# Designing a nanobody against a glycosyltransferase 2-like protein

The target was a glycosyltransferase 2-like domain-containing protein from Alphaproteobacteria.

Target sequence: MLLSVIIPCFNEQKNIDKNIPLIMNYFKKIKIKYEIIIIDDYSNNKIKFSNKKIKILRNKKNYGKGYSIKRGIKNSKGDWILFSDSDMSVEIKQFQKFIKFTKKFDLICGSRGLKESVILKRQSFLREFLGKLFNYYLKILCLTTFQDTQCGFKLLNRSKFIKIVDKLSINGFGFDVDLLVLAKINNLNIIEIPIRWKNSENSKLVIFRDPAYMFFEVIIIFYKKLFNKY

Starting nanobody, numbered sequentially along the chain: QVQLVESGGGLVQAGASLRLSCAASGSISEVDILLVGWYRQAPGKQRELVAAIFEADGEINYADSVKGRFTISRDRAKNMVYLQMNSLKPEDTAVYYCNFNYVYRERTEQSWGQGTQVTVSS

The two are predicted to dock like this:
Amino acid sequence: MLLSVIIPCFNEQKNIDKNIPLIMNYFKKIKIKYEIIIIDDYSNNKIKFSNKKIKILRNKKNYGKGYSIKRGIKNSKGDWILFSDSDMSVEIKQFQKFIKFTKKFDLICGSRGLKESVILKRQSFLREFLGKLFNYYLKILCLTTFQDTQCGFKLLNRSKFIKIVDKLSINGFGFDVDLLVLAKINNLNIIEIPIRWKNSENSKLVIFRDPAYMFFEVIIIFYKKLFNKY
Amino acid sequence: QVQLVESGGGLVQAGASLRLSCAASGSISEVDILLVGWYRQAPGKQRELVAAIFEADGEINYADSVKGRFTISRDRAKNMVYLQMNSLKPEDTAVYYCNFNYVYRERTEQSWGQGTQVTVSS
């Protein structure tokens, strides 16, 4: 089994320096063959990490996390593809919780069932409300029943996805919903697995995306489903 | 499906101890257990995690407010989950719920117990 680990990155050299060795040590310890693909989404300074197991692909401009993951999928060689954020808000050892589900499932999604979102007091009320609205919005549109679509720790079967990956078109935060809808429409087996999520200051950077843009991306996904564009 | 029954709650004075028990029954042999845990809900507040055990690797998580005072444990042979609560405080007053997170027929599901009341008087 060869595992491709895709790490989207924008201005996160410190996280790359800190966390890539931890990832490599973990997979060496559990004796899994792996490659790591870092997608540099046009960082101000080019992302650097010298190692034969590491491939760095730099985007021509800042296209977003969804674009970066899609590019990583298309450039991967593994039997399975793991998405992981560079800040390790989900520690790499959580992969152990997914292994047995590779026998029956094609897309295994982490769920932050033990997460605690620590945001400034005023922002936490608004964020919680917007998060509930988003989940309700997805359910009304019949897009997904998952409790946590936005966890950045997902494992997919490359051979099942490589022929349909070009149908993904959402470059931003809505990418995770785009992926889930694509997989469901193609009758792939999808499962949501609880994992440990560490609430840290670094992981909050992903939280500050524009909520209005995210709801707009969901509208695009809904129209793609209605008009059979998947 | 998995059915859960909590027991062991009651009224105690601050500083006392209680042990909560959760008995799991039903289709236990047909499910893959992912996570077992205890949650609590005080009047007017949201349900919050108290303690949980991940099945795959035995990783245990505690809420900061109970760390060092509460201990979660599991007896897999008896399908029991326990919560030992020491040095109880009035702010621990809540209904305590047992929760199992598992895969049944290729879907991730949760089962909740009916809850057991814990009241800690000053």
């Amino acid at each position: 089994m060869l595992l491709s680990v895709i790490i989207p990155c924008f201005n996160e050299q410190k996280n790359i320096d800190k966390n890539i060795p931890l990832i490599m040590n973990y997979f060496k310890k559990i004796k899994i063959k792996y490659e790591i693909i870092i997608i540099d989404d046009y960082s101000n300074n080019k992302i650097k990490f010298s190692n034969k197991k590491i491939k760095i692909l730099r985007n021509k401009k800042n296209y977003g996390k969804g674009y970066s993951i899609k590019r990583g999928i298309k450039n991967s060689k593994g039997d399975w593809i793991l998405f992981s954020d560079s800040d390790m808000s989900v520690e790499i050892k959580q992969f152990q919780k997914f292994i047995k589900f590779t026998k029956k499932f094609d897309l295994i999604c982490g769920s932050r069932g033990l997460k605690e979102s620590v945001i400034l007091k005023r922002q936490s009320f608004l964020r919680e409300f917007l998060g509930k609205l988003f989940n309700y919005y997805l359910k009304i549109l019949c897009l997904t029943t998952f409790q946590d679509t936005q966890c950045g720790f997902k494992l997919l079967n490359r051979s099942k996805f490589i022929k349909i990956v070009d149908k993904l078109s959402i470059n931003g935060f809505g990418f995770d919903v785009d992926l889930l809808v694509l997989a469901k429409i193609n009758n792939l087996n999808i499962i949501e697995i609880p994992i440990r999520w560490k609430n840290s200051e670094n992981s909050k950077l992903v939280i500050f995306r524009d909520p209005a843009y995210m709801f707009f991306e969901v509208i695009i996904i809904f129209y793609k489903k209605l008009f059979n564009k998947y | 499906q998995v059915q859960l029954v909590e027991s062991g709650g009651g009224l105690v004075q601050a500083g006392a101890s209680l042990r909560l028990s959760c008995a799991a029954s039903g289709s236990i042999s047909e499910v893959d257990i992912l996570l077992v845990g205890w949650y609590r809900q005080a009047p007017g507040k949201q349900r919050e995690l108290v303690a949980a055990i991940f099945e795959a690797d035995g990783e245990i998580n505690y809420a900061d407010s109970v760390k060092g005072r509460f201990t979660i444990s599991r007896d897999r042979a008896k399908n029991m989950v326990y919560l030992q609560m020491n040095s109880l405080k009035p702010e621990d007053t809540a209904v305590y719920y047992c929760n199992f997170n598992y895969v049944y027929r290729e879907r991730t599901e949760q089962s909740w117990g009916q809850g057991t009341q814990v009241t800690v008087s000053s």

All structures and binding effects described here came from computation, not experiment.

## CDR1 and CDR2 around target L114 and P194

The first design, F54H in the nanobody's CDR2, was predicted to destabilize the complex severely. The phenylalanine had rested against target K97, L114, P194, I195 and R196, whereas the histidine version could not be placed reliably on the target. A smaller, more polar ring may have been a poor match for that surface in the starting arrangement, and F54 stayed.

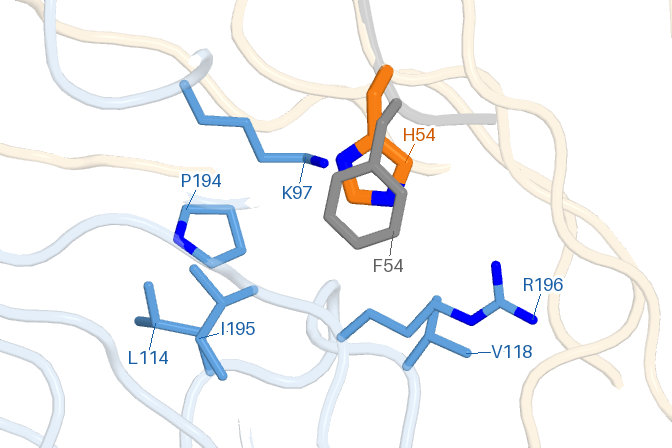
F54H is shown with target K97, L114, V118, P194, I195 and R196, with the old side chain in gray, the new one in orange and target residues in blue. These views use one predicted model apiece and draw its polar contacts as dashes; the text follows the consensus of the predictions, so the two can differ.

Predicted affinity fell with L35A in CDR1. Leucine had packed against target L114 and P194, but alanine only grazed P194. Nanobody V103 also lost contact with target F101, while nanobody Q110 met target Q147. A lone methyl group was probably too small to fill the space, so the starting sequence remained the best design so far.

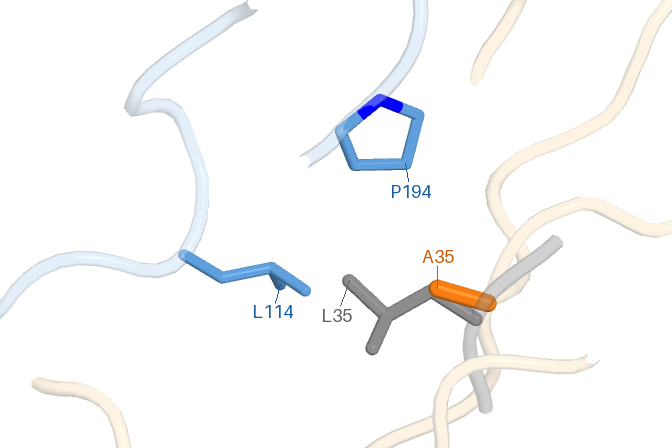
L35A is shown beside target L114 and P194.

## The charged surface at target E116 and K100

N101R, in CDR3, was predicted to improve binding and was carried forward. Asparagine had scarcely reached target P194, while the longer, positively charged arginine formed a salt bridge with target E116. The nanobody shifted, bringing its L35 and Y39 to E116 as well and letting its D32 pair with target K104. These gains apparently outweighed the loss of some hydrophobic packing against target L114 and P194.

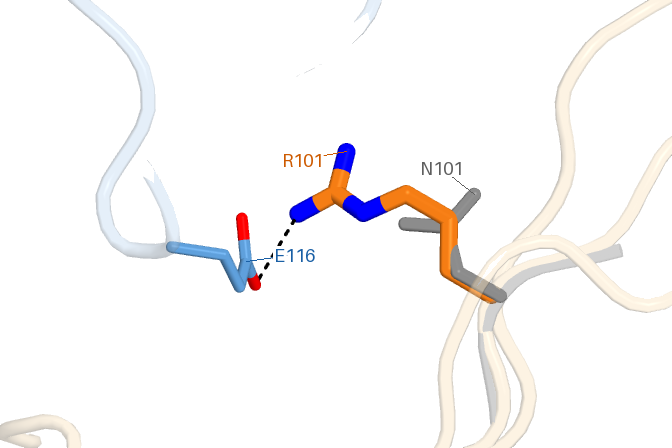
N101R is shown with target E116, with the earlier nanobody laid onto the new pose.

The CDR1 mutation I33E was expected to hurt, and it was dropped. Neither side chain did much directly: isoleucine brushed target K100, and glutamate brushed target F101. Nanobody E55 gained a salt bridge with target K100 as nanobody D32 stopped packing against that lysine, an exchange that did not clearly explain the decline.

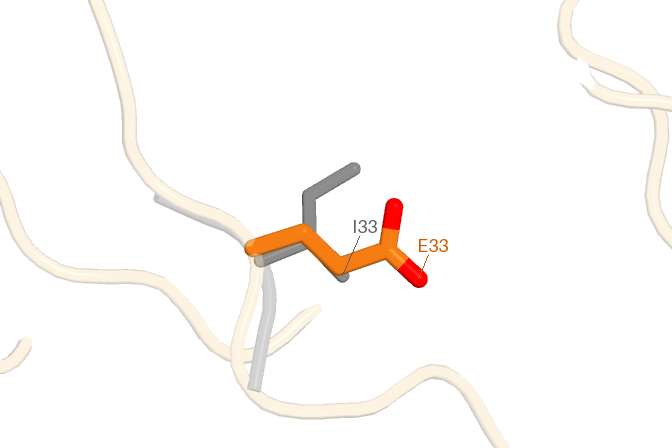
I33E is shown with no target residue close enough to be drawn.

## CDR2 along target K97, P194 and R196

With F54Q, predicted affinity fell sharply. Glutamine kept the phenylalanine's contacts with target K97 and P194 and added a hydrogen bond to the P194 backbone. Other hydrogen bonds came and went, while packing was lost between nanobody D32 and target K100 and between nanobody L34 and target I193. A flexible amide may have supported its surroundings less well than a flat ring, and the mutation was discarded.

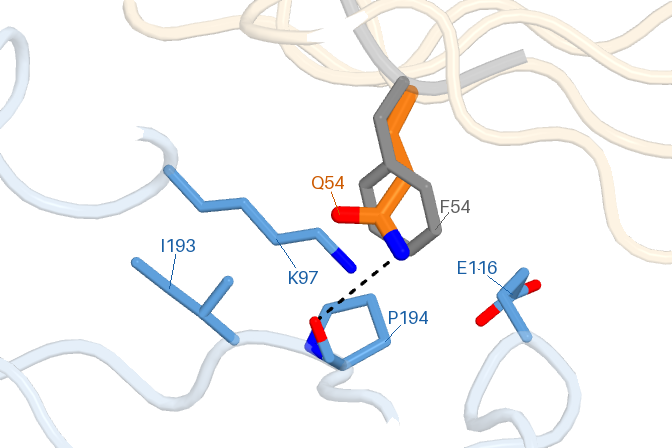
F54Q is shown among target K97, E116, I193 and P194.

The double mutation E59D/I60T was predicted to stabilize the complex and joined N101R in the best design so far. The shorter aspartate kept the salt bridges to target K97 and R196 but gave up a hydrogen bond to target Q94. Where I60 had made no consistent contact, T60 formed a backbone hydrogen bond to target R196. Nanobody N61 also bonded to the backbone of target S117, while nanobody R47 lost its backbone bond to target K115. Because the mutations arrived together, neither could take the credit alone.

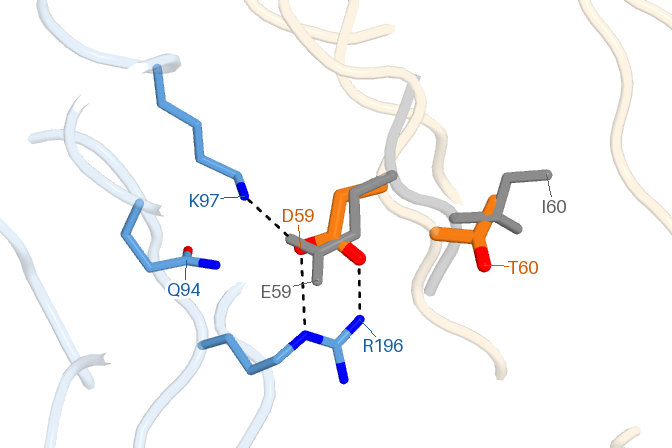
E59D/I60T is shown with target Q94, K97 and R196.

F54Y was predicted to impair binding and was not kept. Tyrosine preserved the ring's packing against target K97 and P194 and added hydrogen bonds to the backbone of target E116 and P194, while nanobody E106 lost contact with target K104. The contacts alone gave no clear reason for the result. Possibly the extra hydroxyl cost more in crowding or lost hydration than the new bonds repaid.

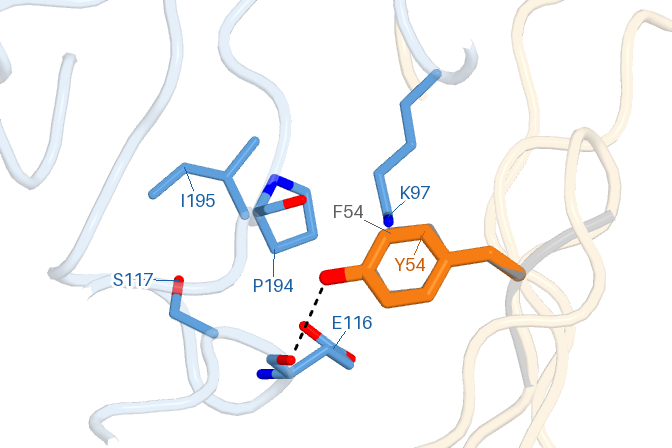
F54Y is shown with target K97, E116, S117, P194 and I195.

F54H, now made on top of E59D/I60T/N101R, left predicted affinity about the same. Histidine lay against target K97 and P194 as phenylalanine had, and it hydrogen-bonded to the P194 backbone. With no clear gain, F54 was retained. The contrast with the first design suggested that the intervening mutations, perhaps through the shifted pose, had made a compact polar ring acceptable. A mutation's effect can depend heavily on the sequence around it.

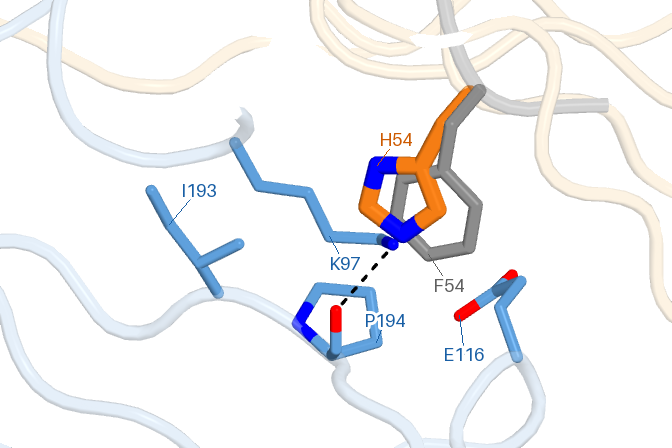
F54H is shown with target K97, E116, I193 and P194.

## CDR3 and the target helix around K104

V103K was expected to hurt badly and was set aside. Valine had sat against the aromatic rings of target F101 and F105. Lysine left F101, lying instead along target F105 and I191 and hydrogen-bonding to the backbone of target I190. The pose moved, and nanobody N61 lost its hydrogen bonds to the backbone of target E116 and S117. A long, charged side chain seemed ill suited to this hydrophobic patch, with consequences reaching as far as CDR2.

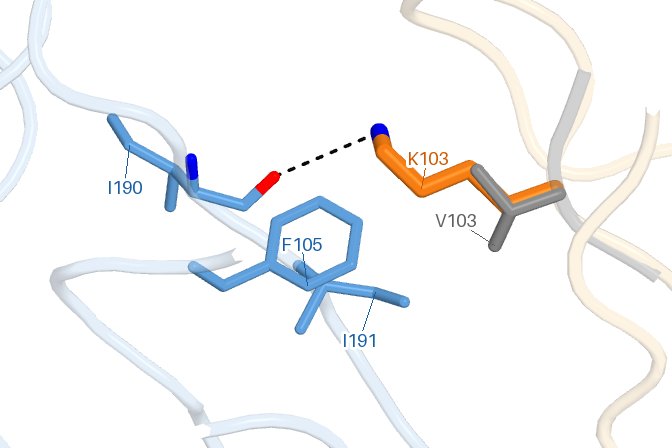
V103K is shown with target F105, I190 and I191, with the earlier nanobody laid onto the new pose.

Predicted affinity fell with the nanobody mutation R101M. Methionine packed against target L114, E116 and P194 but, being uncharged, could not replace arginine's salt bridge to E116. As the nanobody shifted, it gained some packing elsewhere, but its D32 lost the salt bridge to target K104 and its D57 no longer packed against target Q96 and K97. Arginine stayed, its charge apparently offering something that a long side chain alone did not.

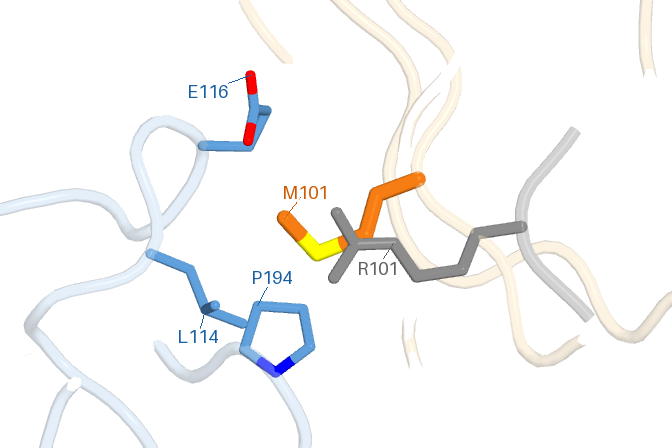
R101M is shown beside target L114, E116 and P194.

E106A made little difference to predicted binding. Glutamate had leaned on target K104 and N189 without forming a salt bridge, and alanine only skimmed those residues and target F105. That packing therefore seemed to contribute little, and the best design so far was unchanged.

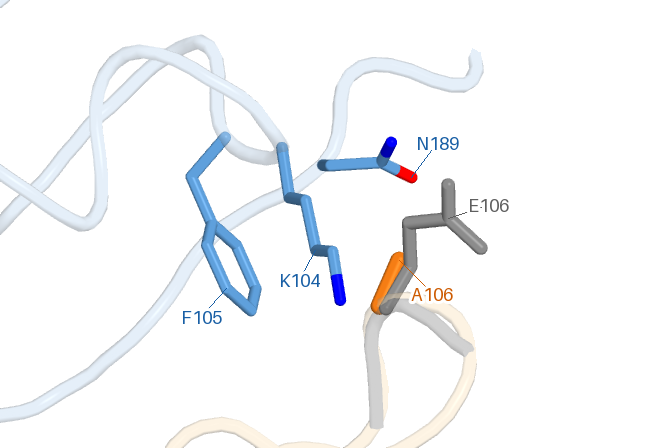
E106A is shown near target K104, F105 and N189.

D32Y/T60V was predicted to destabilize the complex greatly, and neither mutation was kept. Aspartate had formed salt bridges with target K100 and K104, whereas tyrosine merely rested against K104. At nanobody position 60, valine preserved the hydrogen bond to target R196, which came from the backbone and needed no hydroxyl. The lost charge pairing was the likelier cause, although neither mutation was tested alone.

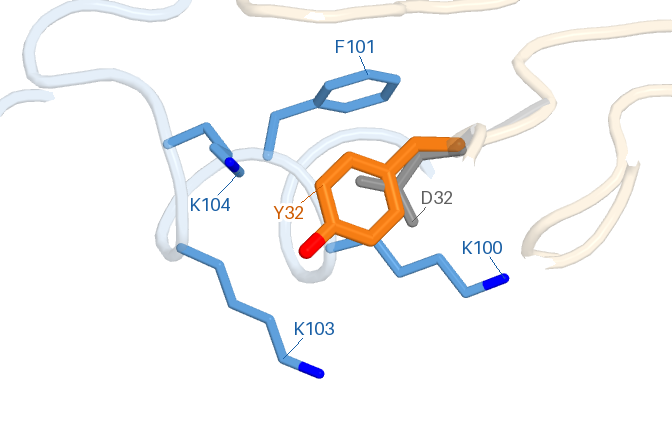
D32Y is shown with target K100, F101, K103 and K104.

## The loops facing target E116 and K97

Predicted affinity rose steeply with L35V, which became part of the best design so far. Leucine had touched target E116 and P194, and the shorter valine kept only E116. New packing appeared elsewhere: nanobody D32 against target F101, nanobody Y39 against target K115, and nanobody F54 against target E116. Trimming one carbon may have let these residues settle closer. Alanine had perhaps trimmed too much, though it was tested before N101R changed the pose.

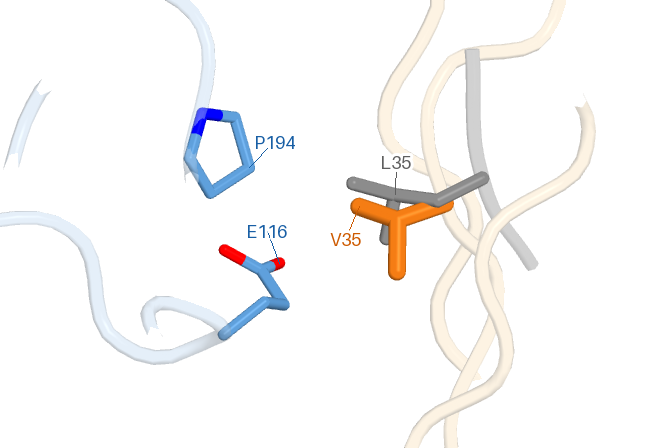
L35V is shown beside target E116 and P194.

F54M/D57T was predicted to impair binding severely and was rejected. Nanobody F54 had contacted target K97, E116 and P194, while nanobody D57 had lain against target Q96 and K97 and formed a salt bridge with the lysine. The double mutant yielded no trustworthy pose, so its contacts could not be read. It removed both a ring and a negative charge from beside target K97, and either loss could have mattered.

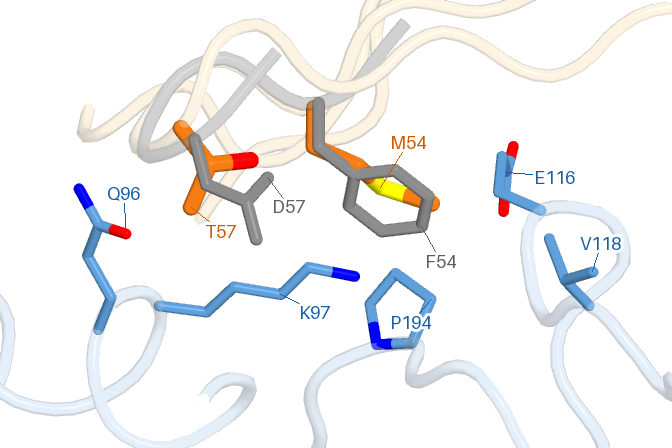
F54M/D57T is shown with target Q96, K97, E116, V118 and P194.

V35R was expected to hurt a great deal, so valine remained. Valine had fitted against target E116, but with arginine the prediction found no dependable arrangement of the complex. Although a nearby glutamate can attract arginine, E116 already had a partner in nanobody R101. Another bulky positive residue probably had too little room there.

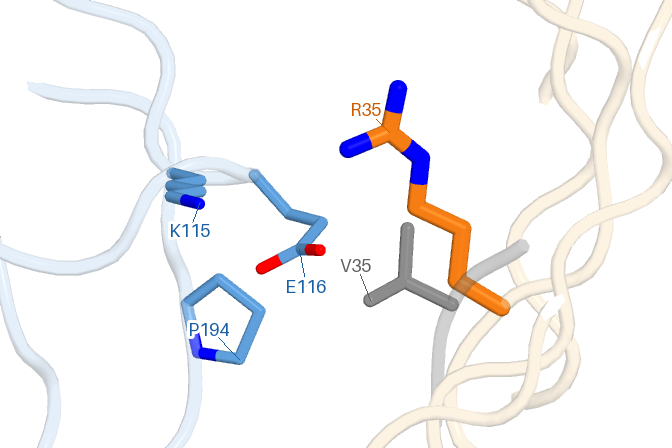
V35R is shown with target K115, E116 and P194.

With D57E, predicted affinity fell far below that of the best design so far, and aspartate was retained. Glutamate still formed the salt bridge with target K97 but no longer touched target Q96. Farther away, nanobody D32 lost its packing and salt bridge with target K100, which instead bonded to the backbone of nanobody I33, and nanobody R101 parted from target L114. The extra methylene may have preserved the local charge pair at the expense of the wider fit.

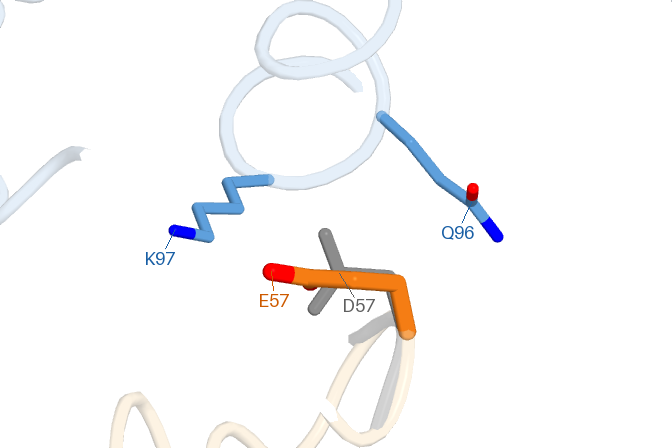
D57E is shown beside target Q96 and K97.

## CDR3 near target N189

E106G left the predicted stability of the complex essentially unchanged and was not adopted. Glutamate had packed against target N189, while glycine made only a glancing contact with target F105. As with alanine earlier, the result suggested that this side chain was largely dispensable.

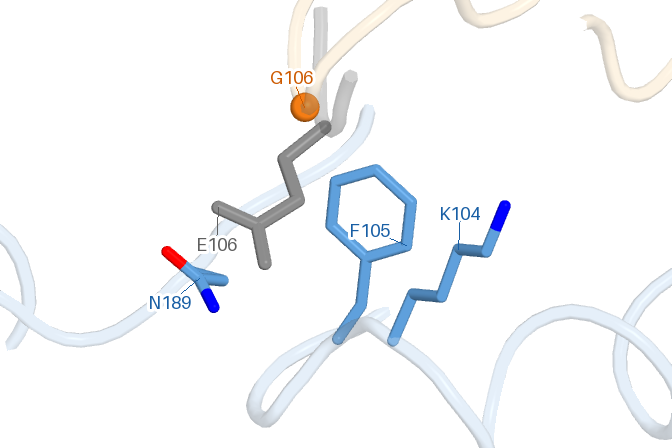
E106G is shown near target K104, F105 and N189.

## The whole interface

The best design overall carried L35V/E59D/I60T/N101R. It was predicted to bind far better than the starting nanobody, and its interface was modelled with confidence.

Final nanobody sequence: QVQLVESGGGLVQAGASLRLSCAASGSISEVDILVVGWYRQAPGKQRELVAAIFEADGDTNYADSVKGRFTISRDRAKNMVYLQMNSLKPEDTAVYYCNFRYVYRERTEQSWGQGTQVTVSS

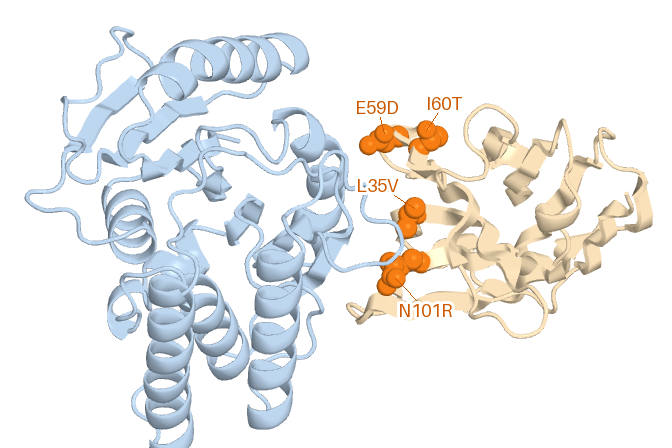
The final complex is shown with the target in pale blue, the nanobody in pale orange and the side chains that differ from the start as orange spheres.

The predictions favored short acidic side chains facing the target's positive charges: nanobody D32 against target K100 and K104, D57 against target K97, and D59 against target K97 and R196. Nanobody T60 and N61 added hydrogen bonds involving backbone atoms. Target E116 called for the opposite charge, supplied by nanobody R101 and supported by a hydrogen bond from nanobody Y39.

Between those charges, the predictions favored closely fitted hydrophobic residues: nanobody L34 on target F101 and I193, V103 on target F101 and F105, and the compact V35 beside target E116. Nanobody position 54 did best with a ring against target K97 and P194, with phenylalanine the most dependable and histidine matching it in only one setting. Nanobody position 106 tolerated losing its side chain.

On the nanobody, the changes to avoid were long positive residues at 35 or 103, alanine at 35, glutamate at 33 or 57, glutamine or tyrosine at 54, and removing the charge at 101 or, probably, 32. Extra hydrogen bonds did not reliably raise predicted affinity, especially when existing packing was lost along the way.